Q: What is the target, and where does the binder sit?

A: It is a fungal protein from Xylariales, listed as a Boletus edulis lectin, and the sequence may cover just one domain. The site is an exposed β-strand edge, with nearby loops and a short helix. Every structure and binding effect described here is a computational prediction, not a measurement.

Q: Here is the target sequence: MSYTVRVRVRHAKADAYFHIAEMAVWHYANGGSWFNSDGVLKLTMGGSGTSGMLRYQNDAGEEPFTVVMGVHNYKPWVHIIPDVPRNETCVVLLPQYYAGGKYSGVPIVPTCTVNNSAQRSLTATFDGTEGRDYKLDIFIG

And here is the starting 65-residue minibinder: VDGADYPEVWLNNPDSDSDDEEDRWLPFKARLNDGEIEYFDPDSGEPLSPEQVRYVEDVLRRTYQ

Backbone model:
């Protein structure tokens, strides 16, 4: 059973612009992919247990954070890691959400808000669903 | 090690000057094995050559320095 997440990013301030430095998909169950067409970033997931991760940083390569998203038991979930160490890529981070990893116990909830060490608010919220087609809004304060 | 248990990754490629968005990403599959990252071709599943690995790791270093 497949799921789609359409991702939109909004910036509150013009003093910093964040871009995606790395995208990843956990292929455990039925695979998945990131796809960008016509300015719309989409994650496809082949079923429960698959997830996607985006790593953002600003133009100076500073304030890195990750957003991970998935669907578990028909519930969308999202989590944010602020202040990600520069040497920890999605290869290291994404598996930690599975089987005994550091983040395997994070709540299955459709929104996550954190502040980074620069006091910038980072929010990721699922903004409704149409069947298995989900919308995720990422707000960079 | 189970091939179904590792992520596929798209790394933003600073050396790309293409106008096409999809050409700006450097794709690979990877897994952490015994403290080291192993890299694989995302289509064939074969290990990347040593030269390709050095390039991927150089891009990672430049991006996350």
């Amino acid at each position: 059973m497949s799921y789609t997440v359409r991702v939109r990013v909004r910036h509150a301030k013009a003093d910093a612009y964040f871009h995606i430095a790395e995208m990843a998909v956990w292929h455990y169950a039925n695979g998945g992919s990131w796809f960008n067409s016509d300015g719309v970033l989409k994650l496809t997931m082949g079923g429960s247990g698959t997830s996607g991760m985006l790593r953002y940083q600003n133009d100076a390569g500073e304030e890195p954070f990750t957003v991970v998203m998935g669907v578990h038991n028909y519930k969308p979930w999202v989590h944010i890691i602020p202040d990600v160490p520069r040497n920890e890529t999605c290869v290291v981070l994404l598996p930690q959400y599975y089987a005994g990893g550091k983040y395997s116990g994070v709540p299955i909830v459709p929104t996550c808000t954190v502040n980074n060490s620069a006091q910038r608010s980072l929010t990721a919220t699922f903004d409704g669903t149409e069947g298995r087609d989900y919308k995720l809004d990422i707000f960079i304060g | 090690v189970d091939g179904a248990d590792y992520p596929e990754v798209w790394l933003n490629n600073p050396d790309s000057d293409s106008d096409d968005e999809e050409d700006r990403w450097l794709p690979f599959k990877a897994r952490l094995n015994d403290g080291e990252i192993e890299y694989f071709d995302p289509d064939s599943g074969e290990p990347l050559s040593p030269e390709q690995v050095r390039y991927v790791e150089d891009v990672l270093r430049r991006t996350y320095q």

How do they meet?

A: The binder's first strand pairs with the target's, with E8, W10 and N12 forming backbone hydrogen bonds to target V25, M23 and A21. Binder A30 and I37 rest on target V91, while Y64, on the binder's helix, reaches target E22, R55, R86 and T89. Each mutant is compared with the parent sequence, meaning the best design so far.

Q: What does Y6→W do in the binder's first strand?

A: It ranks about the same, so the parent sequence stays. Tyrosine only grazes target W26 and H27. Tryptophan adds a backbone hydrogen bond with H27, to no evident benefit.

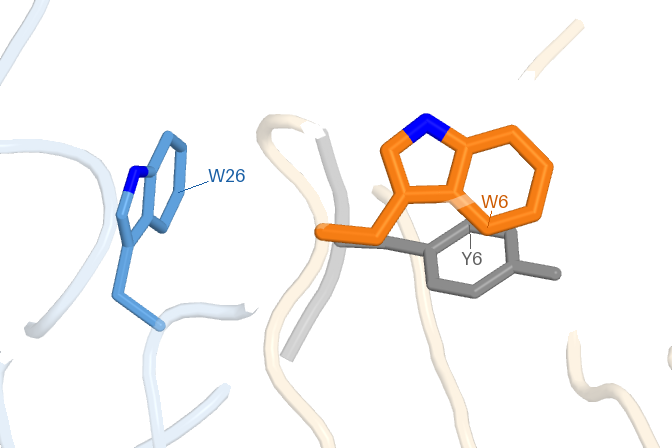
Y6→W beside target W26, with the old side chain gray, the new one orange and target residues blue. In every panel, a dashed line is a polar contact in that particular model; the text goes by what most predictions agree on, which may be fewer bonds.

Q: And W10→F/L11→H/W25→V?

A: This mutant is expected to be a far weaker binder and has no reliable pose. In the parent sequence, W10 covers target M23, A24, V25 and W34, L11 meets target E22, and second-strand W25 lies on target I20 and M23. Shrinking both tryptophans may remove too much nonpolar surface, but no single substitution can be blamed.

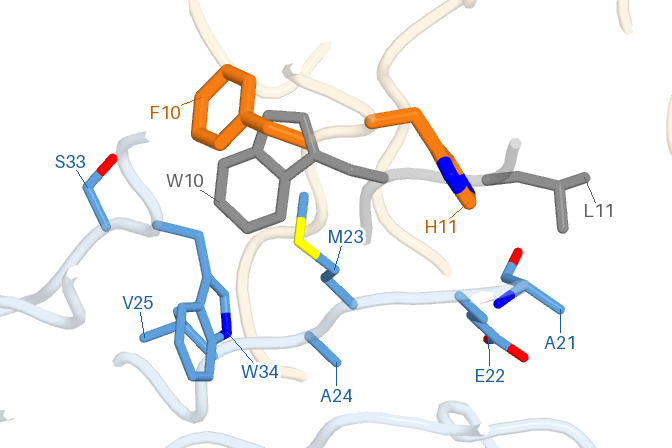
W10→F/L11→H overlaid on the parent sequence's pose, with target A21 through V25, S33 and W34.

Q: What about Y6→V?

A: The score is essentially unchanged, and tyrosine stays. Valine just brushes target H27, suggesting that a ring at this position contributes little in the starting design.

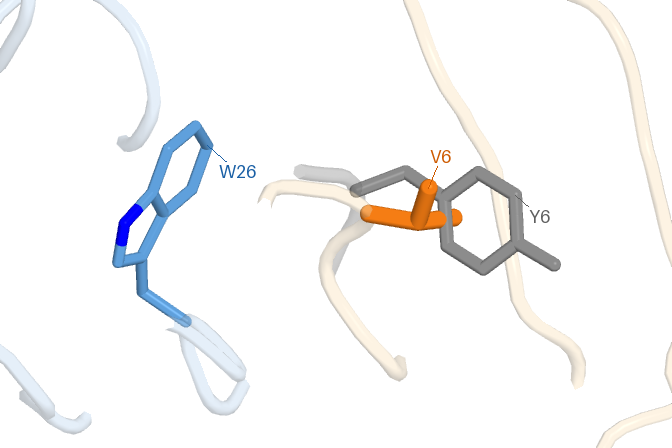
Y6→V near target W26.

Q: How does A4→M/D5→V/F28→V fare?

A: It ranks far lower, with no dependable placement on the target. Loop residue A4 was at the fringe of target H27 and Y28, D5 lay against target W26 and Y28, and F28 skimmed target V91. Losing polarity at position 5 or bulk in the second strand could matter, but the effects cannot be separated.

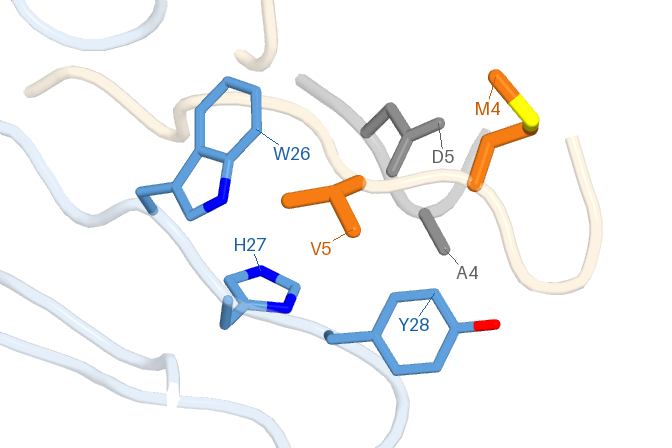
A4→M/D5→V with target W26, H27 and Y28.

Q: What happens with A30→L/Y64→E?

A: The mutant is inferior by the score, and its pose is uncertain. Leucine may crowd target V91, where alanine fitted. Glutamate replaces a ring that touched five target residues and puts a negative charge near the target's E22. Either could be responsible.

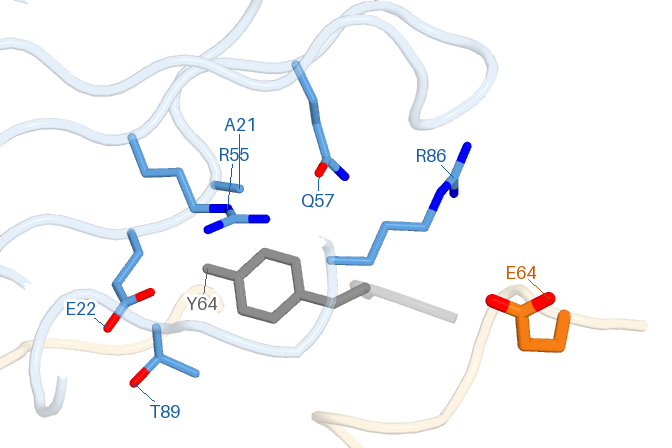
Y64→E overlaid on the parent sequence's pose, among target A21, E22, R55, Q57, R86 and T89.

Q: And E8→Q/L11→T, both in the first strand?

A: It ranks level with the parent sequence and is not adopted. Glutamine keeps the backbone bond to target V25 but loses glutamate's hydrogen bond and packing with target H27. Threonine meets target E22 as leucine did. Binder Y64 trades contact with target R86 for a bond to the backbone of target A21, so gains and losses may cancel.

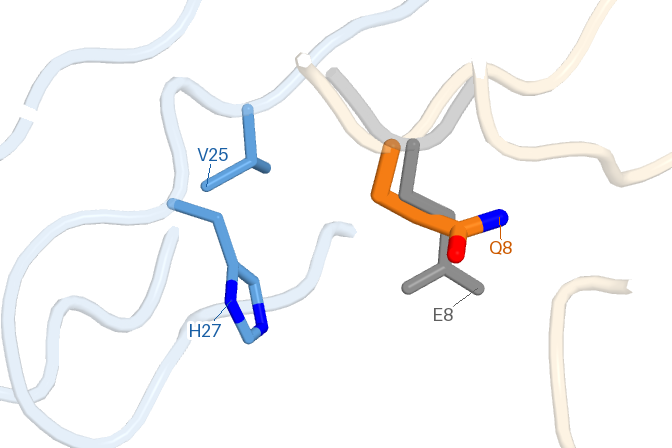
E8→Q with target V25 and H27.

Q: What comes of D5→N/N12→L?

A: This is expected to be a much stronger binder, and it becomes the parent sequence. N5 still lies against target W26 and Y28 and adds a backbone hydrogen bond with target H27. Its neighbor Y6 now bonds to and packs against H27 too. L12 keeps asparagine's backbone bond and packing with target A21.

Longer strand pairing is a plausible explanation, and leucine may also suit the nonpolar alanine better. Neither substitution is tested alone, so they share the credit.

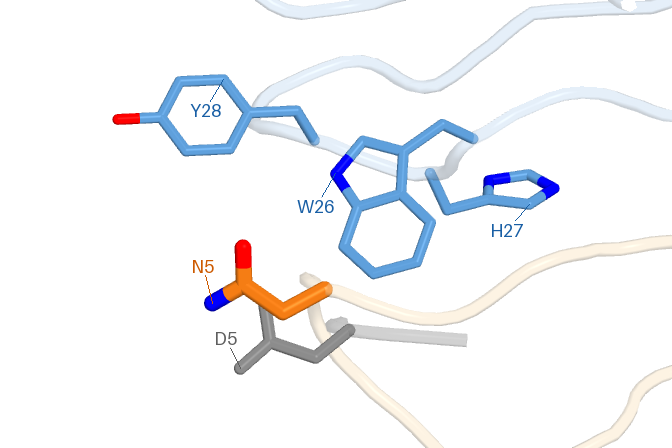
D5→N with target W26, H27 and Y28.

Q: What is the effect of L11→F?

A: It is predicted to destabilize the complex greatly, so leucine stays. Phenylalanine keeps contact with target E22 and reaches target T89, while binder P7 and V9 gain contacts around the target's short helix. However, binder W10 loses target W34, and binder F28 and A30 lose target V91. The ring seems to shift the binder out of its fit, which the smaller threonine did not.

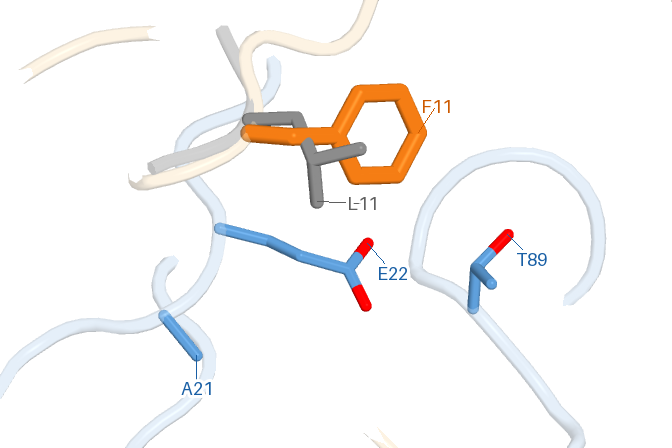
L11→F with target A21, E22 and T89.

Q: How about Y6→Q?

A: It ranks worse and is dropped. In this parent sequence, Y6 has both a backbone bond and packing with target H27, whereas glutamine holds no lasting contact. Position 6 probably matters more now that the pairing extends this far, and flexible glutamine may support a strand less well than tyrosine.

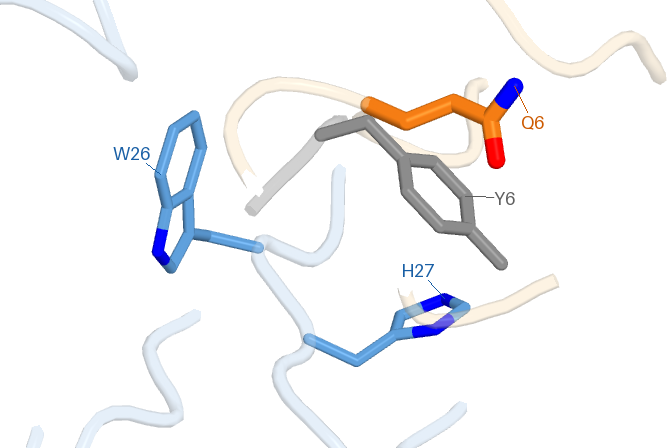
Y6→Q near target W26 and H27.

Q: What does E8→G do?

A: A far weaker binder is expected. The backbone bond to target V25 survives, but the hydrogen bond to target H27 goes. Binder Y6 also lets go of H27, and W10 loses target A24. Since the mutant containing Q8 lost the same glutamate bond without a net penalty, glycine's flexibility may be the larger problem, loosening the paired strand.

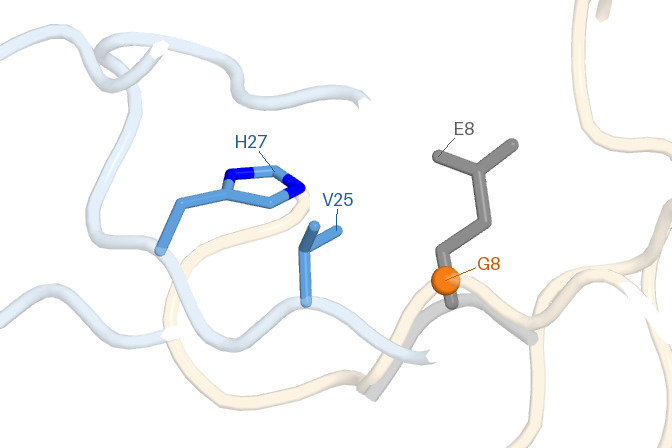
E8→G with target V25 and H27.

Q: And E8→I?

A: That ranks lower, and glutamate stays. Isoleucine keeps the backbone bond to target V25 and packs against target H27, but its side chain cannot hydrogen-bond, and binder Y6 loses its own packing there. A long polar side chain appears to fit better beside this histidine.

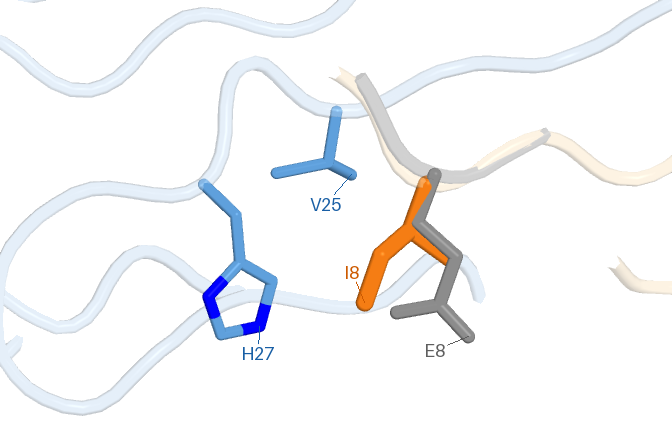
E8→I with target V25 and H27.

Q: What about A4→D, in the loop before the first strand?

A: It is predicted to stabilize the complex and is carried forward. Aspartate retains alanine's packing against target Y28 and adds a hydrogen bond to the backbone of target A29. A short carboxylate is well suited to accepting a bond from an exposed backbone NH, which probably secures this end of the strand.

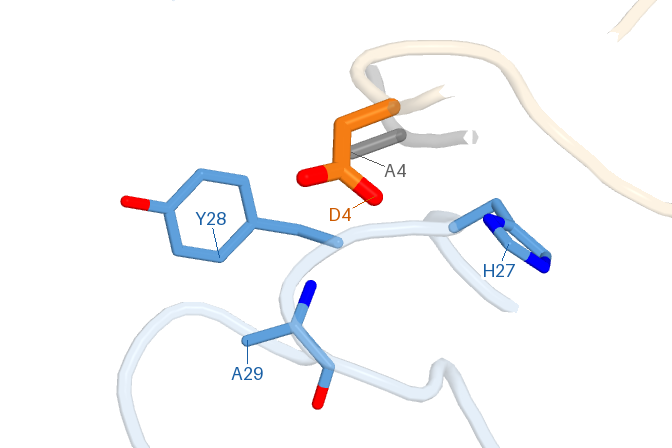
A4→D with target H27, Y28 and A29.

Q: How does D4→P/W10→Y/Y64→T compare?

A: It is far inferior by the score. Proline gives up target Y28 and A29 and only grazes H27. Y10 keeps its backbone bond and its packing on target M23 and W34, but misses A24 and V25. T64 retains target R55 and T89 and bonds to the backbone of R86, yet loses target E22. Binder N5 and Y6 also lose contacts with target H27, although E8 gains one. With three regions altered, the blame cannot be divided.

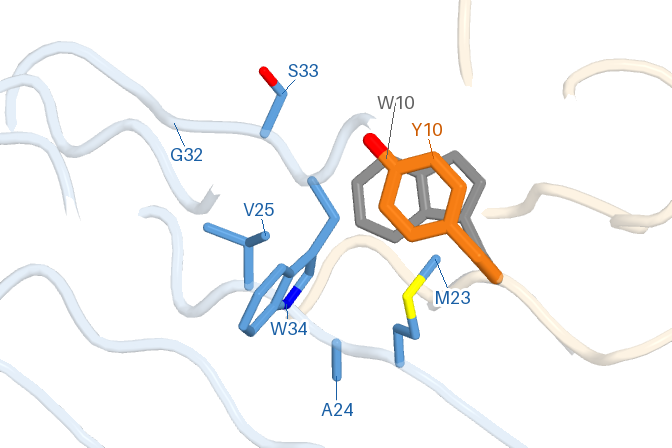
W10→Y with target M23, A24, V25, G32, S33 and W34.

Q: And L60→Y, on the binder's helix?

A: The mutant ranks higher and becomes the parent sequence. Leucine touched only target T89. Tyrosine keeps that contact, packs against target E22 and hydrogen-bonds to it. A hydroxyl reaching the carboxylate likely explains the gain, despite binder F28 slipping off target V91.

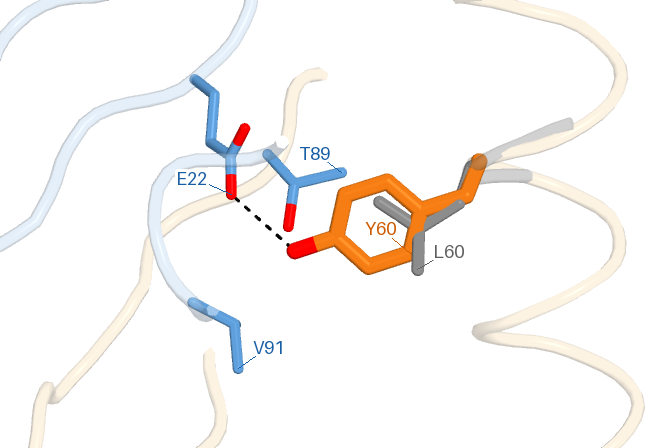
L60→Y with target E22, T89 and V91.

Q: What follows from N5→F?

A: It ranks far worse, so asparagine stays. The ring packs against target W26 and Y28, and binder E8 gains a bond to target H27. But binder positions 3, 5 and 6 all lose backbone bonds to H27, and D4 loses target Y28. Aromatic packing seems to come at the cost of strand pairing.

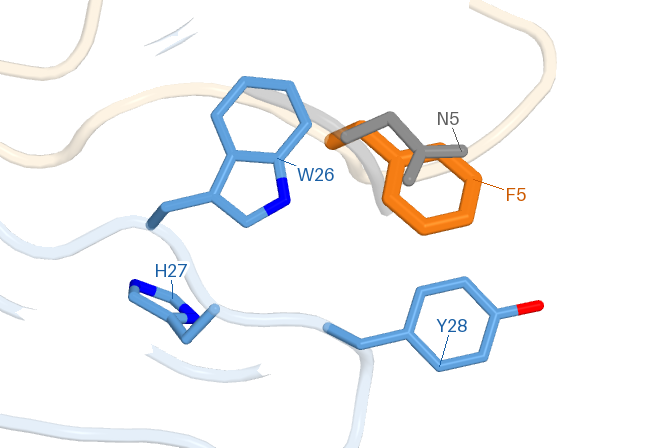
N5→F with target W26, H27 and Y28.

Q: What about P7→A/W25→F/T63→A?

A: It is superior by the score, and all three substitutions carry forward. Each keeps its contacts: A7 with target W26, F25 with target I20 and M23, and A63 through its backbone with target Q57. The binder's own E22 gains a bond to the backbone of target N36, while binder E21 loses N36 and N5 loses target W26. These contacts do not clearly explain the gain. Removing proline may relax the strand, but that substitution is not isolated.

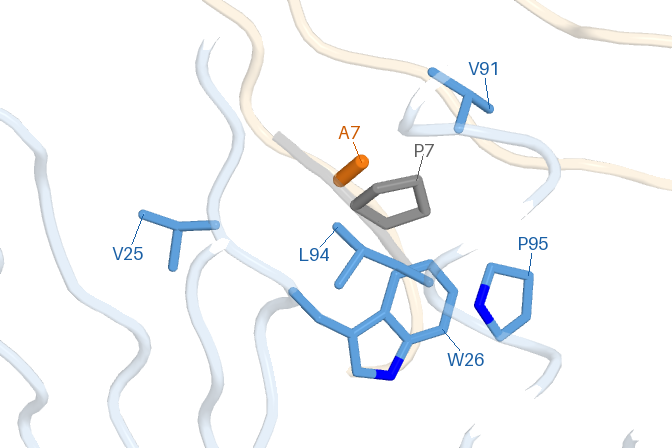
P7→A with target V25, W26, V91, L94 and P95.

Q: How does I37→F do in the third strand?

A: It is expected to be a weaker binder and is not kept. Phenylalanine extends the packing from target V91 to V92, and binder D4 gains a bond to target H27. The contacts offer no reason for the decline, though the ring might fit awkwardly against the helix.

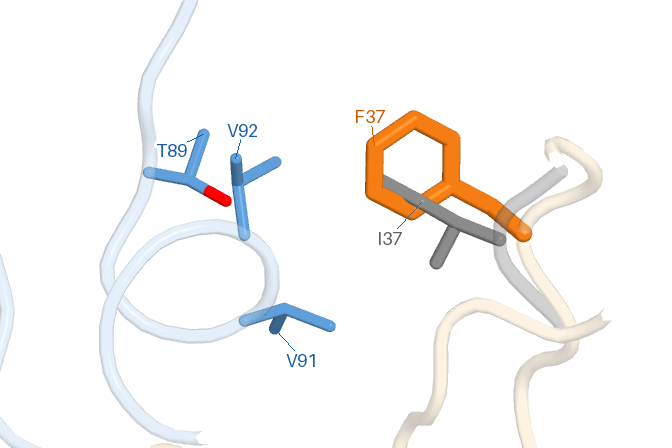
I37→F with target T89, V91 and V92.

Q: And Y6→I/E8→Y/L32→F?

A: It ranks below the parent sequence. I6 and Y8 keep their backbone bonds, but both lose side-chain hydrogen bonds to target H27, and Y8 takes over the packing there. F32, in the second strand, presses on target V91, V92 and P95, where leucine made little contact. Binder N5 regains target W26, while D4 loses target Y28 and W10 loses target A24. The added packing may not repay the lost polar contacts, though the causes are entangled.

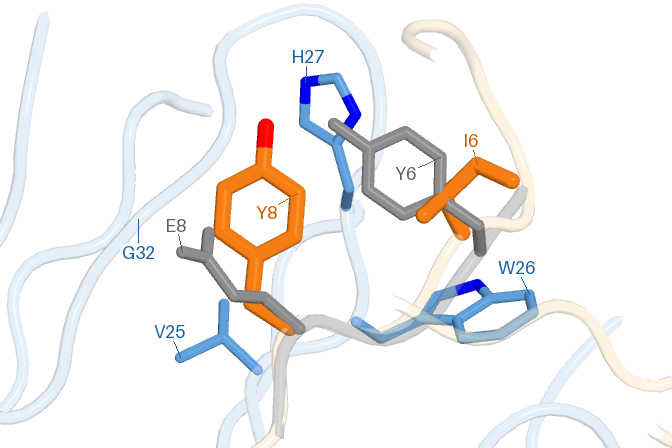
Y6→I/E8→Y with target V25, W26, H27 and G32.

Q: Which design is best overall?

A: The one carrying A4→D/D5→N/P7→A/N12→L/W25→F/L60→Y/T63→A. It ranks far above the start, and its interface is predicted with confidence.

Its sequence is: VDGDNYAEVWLLNPDSDSDDEEDRFLPFKARLNDGEIEYFDPDSGEPLSPEQVRYVEDVYRRAYQ

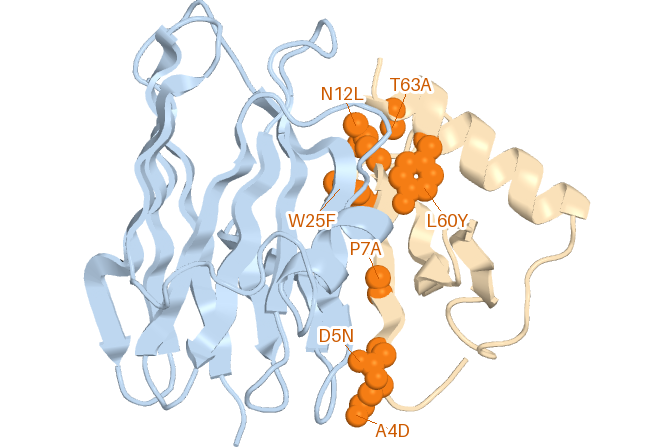
The final complex, with the target pale blue, the binder pale orange and side chains that differ from the start as orange spheres.

Q: So what does this target want from a binder?

A: The predictions favor a strand paired along target A21 to H27, through backbone bonds from binder positions 5, 6, 8, 10 and 12. Near the target's H27 and adjoining loop, they favor side chains able to hydrogen-bond: D4, N5, Y6 and E8. Nonpolar cover comes from W10 over target M23 to V25 and W34, L12 on target A21, and F25 on target I20 and M23, although these are never varied alone. On the binder's helix, Y60 and Y64 both offer hydrogen bonds to target E22, while compact A30 and I37 rest on target V91.

The predictions disfavor phenylalanine at positions 5, 11 and 37, glutamine at 6, and glycine or isoleucine at 8. Every mutant that replaces W10 or Y64 also ranks lower, always alongside other substitutions. Above all, they argue against added bulk that gains contacts while disturbing the strand pairing or the packing around it.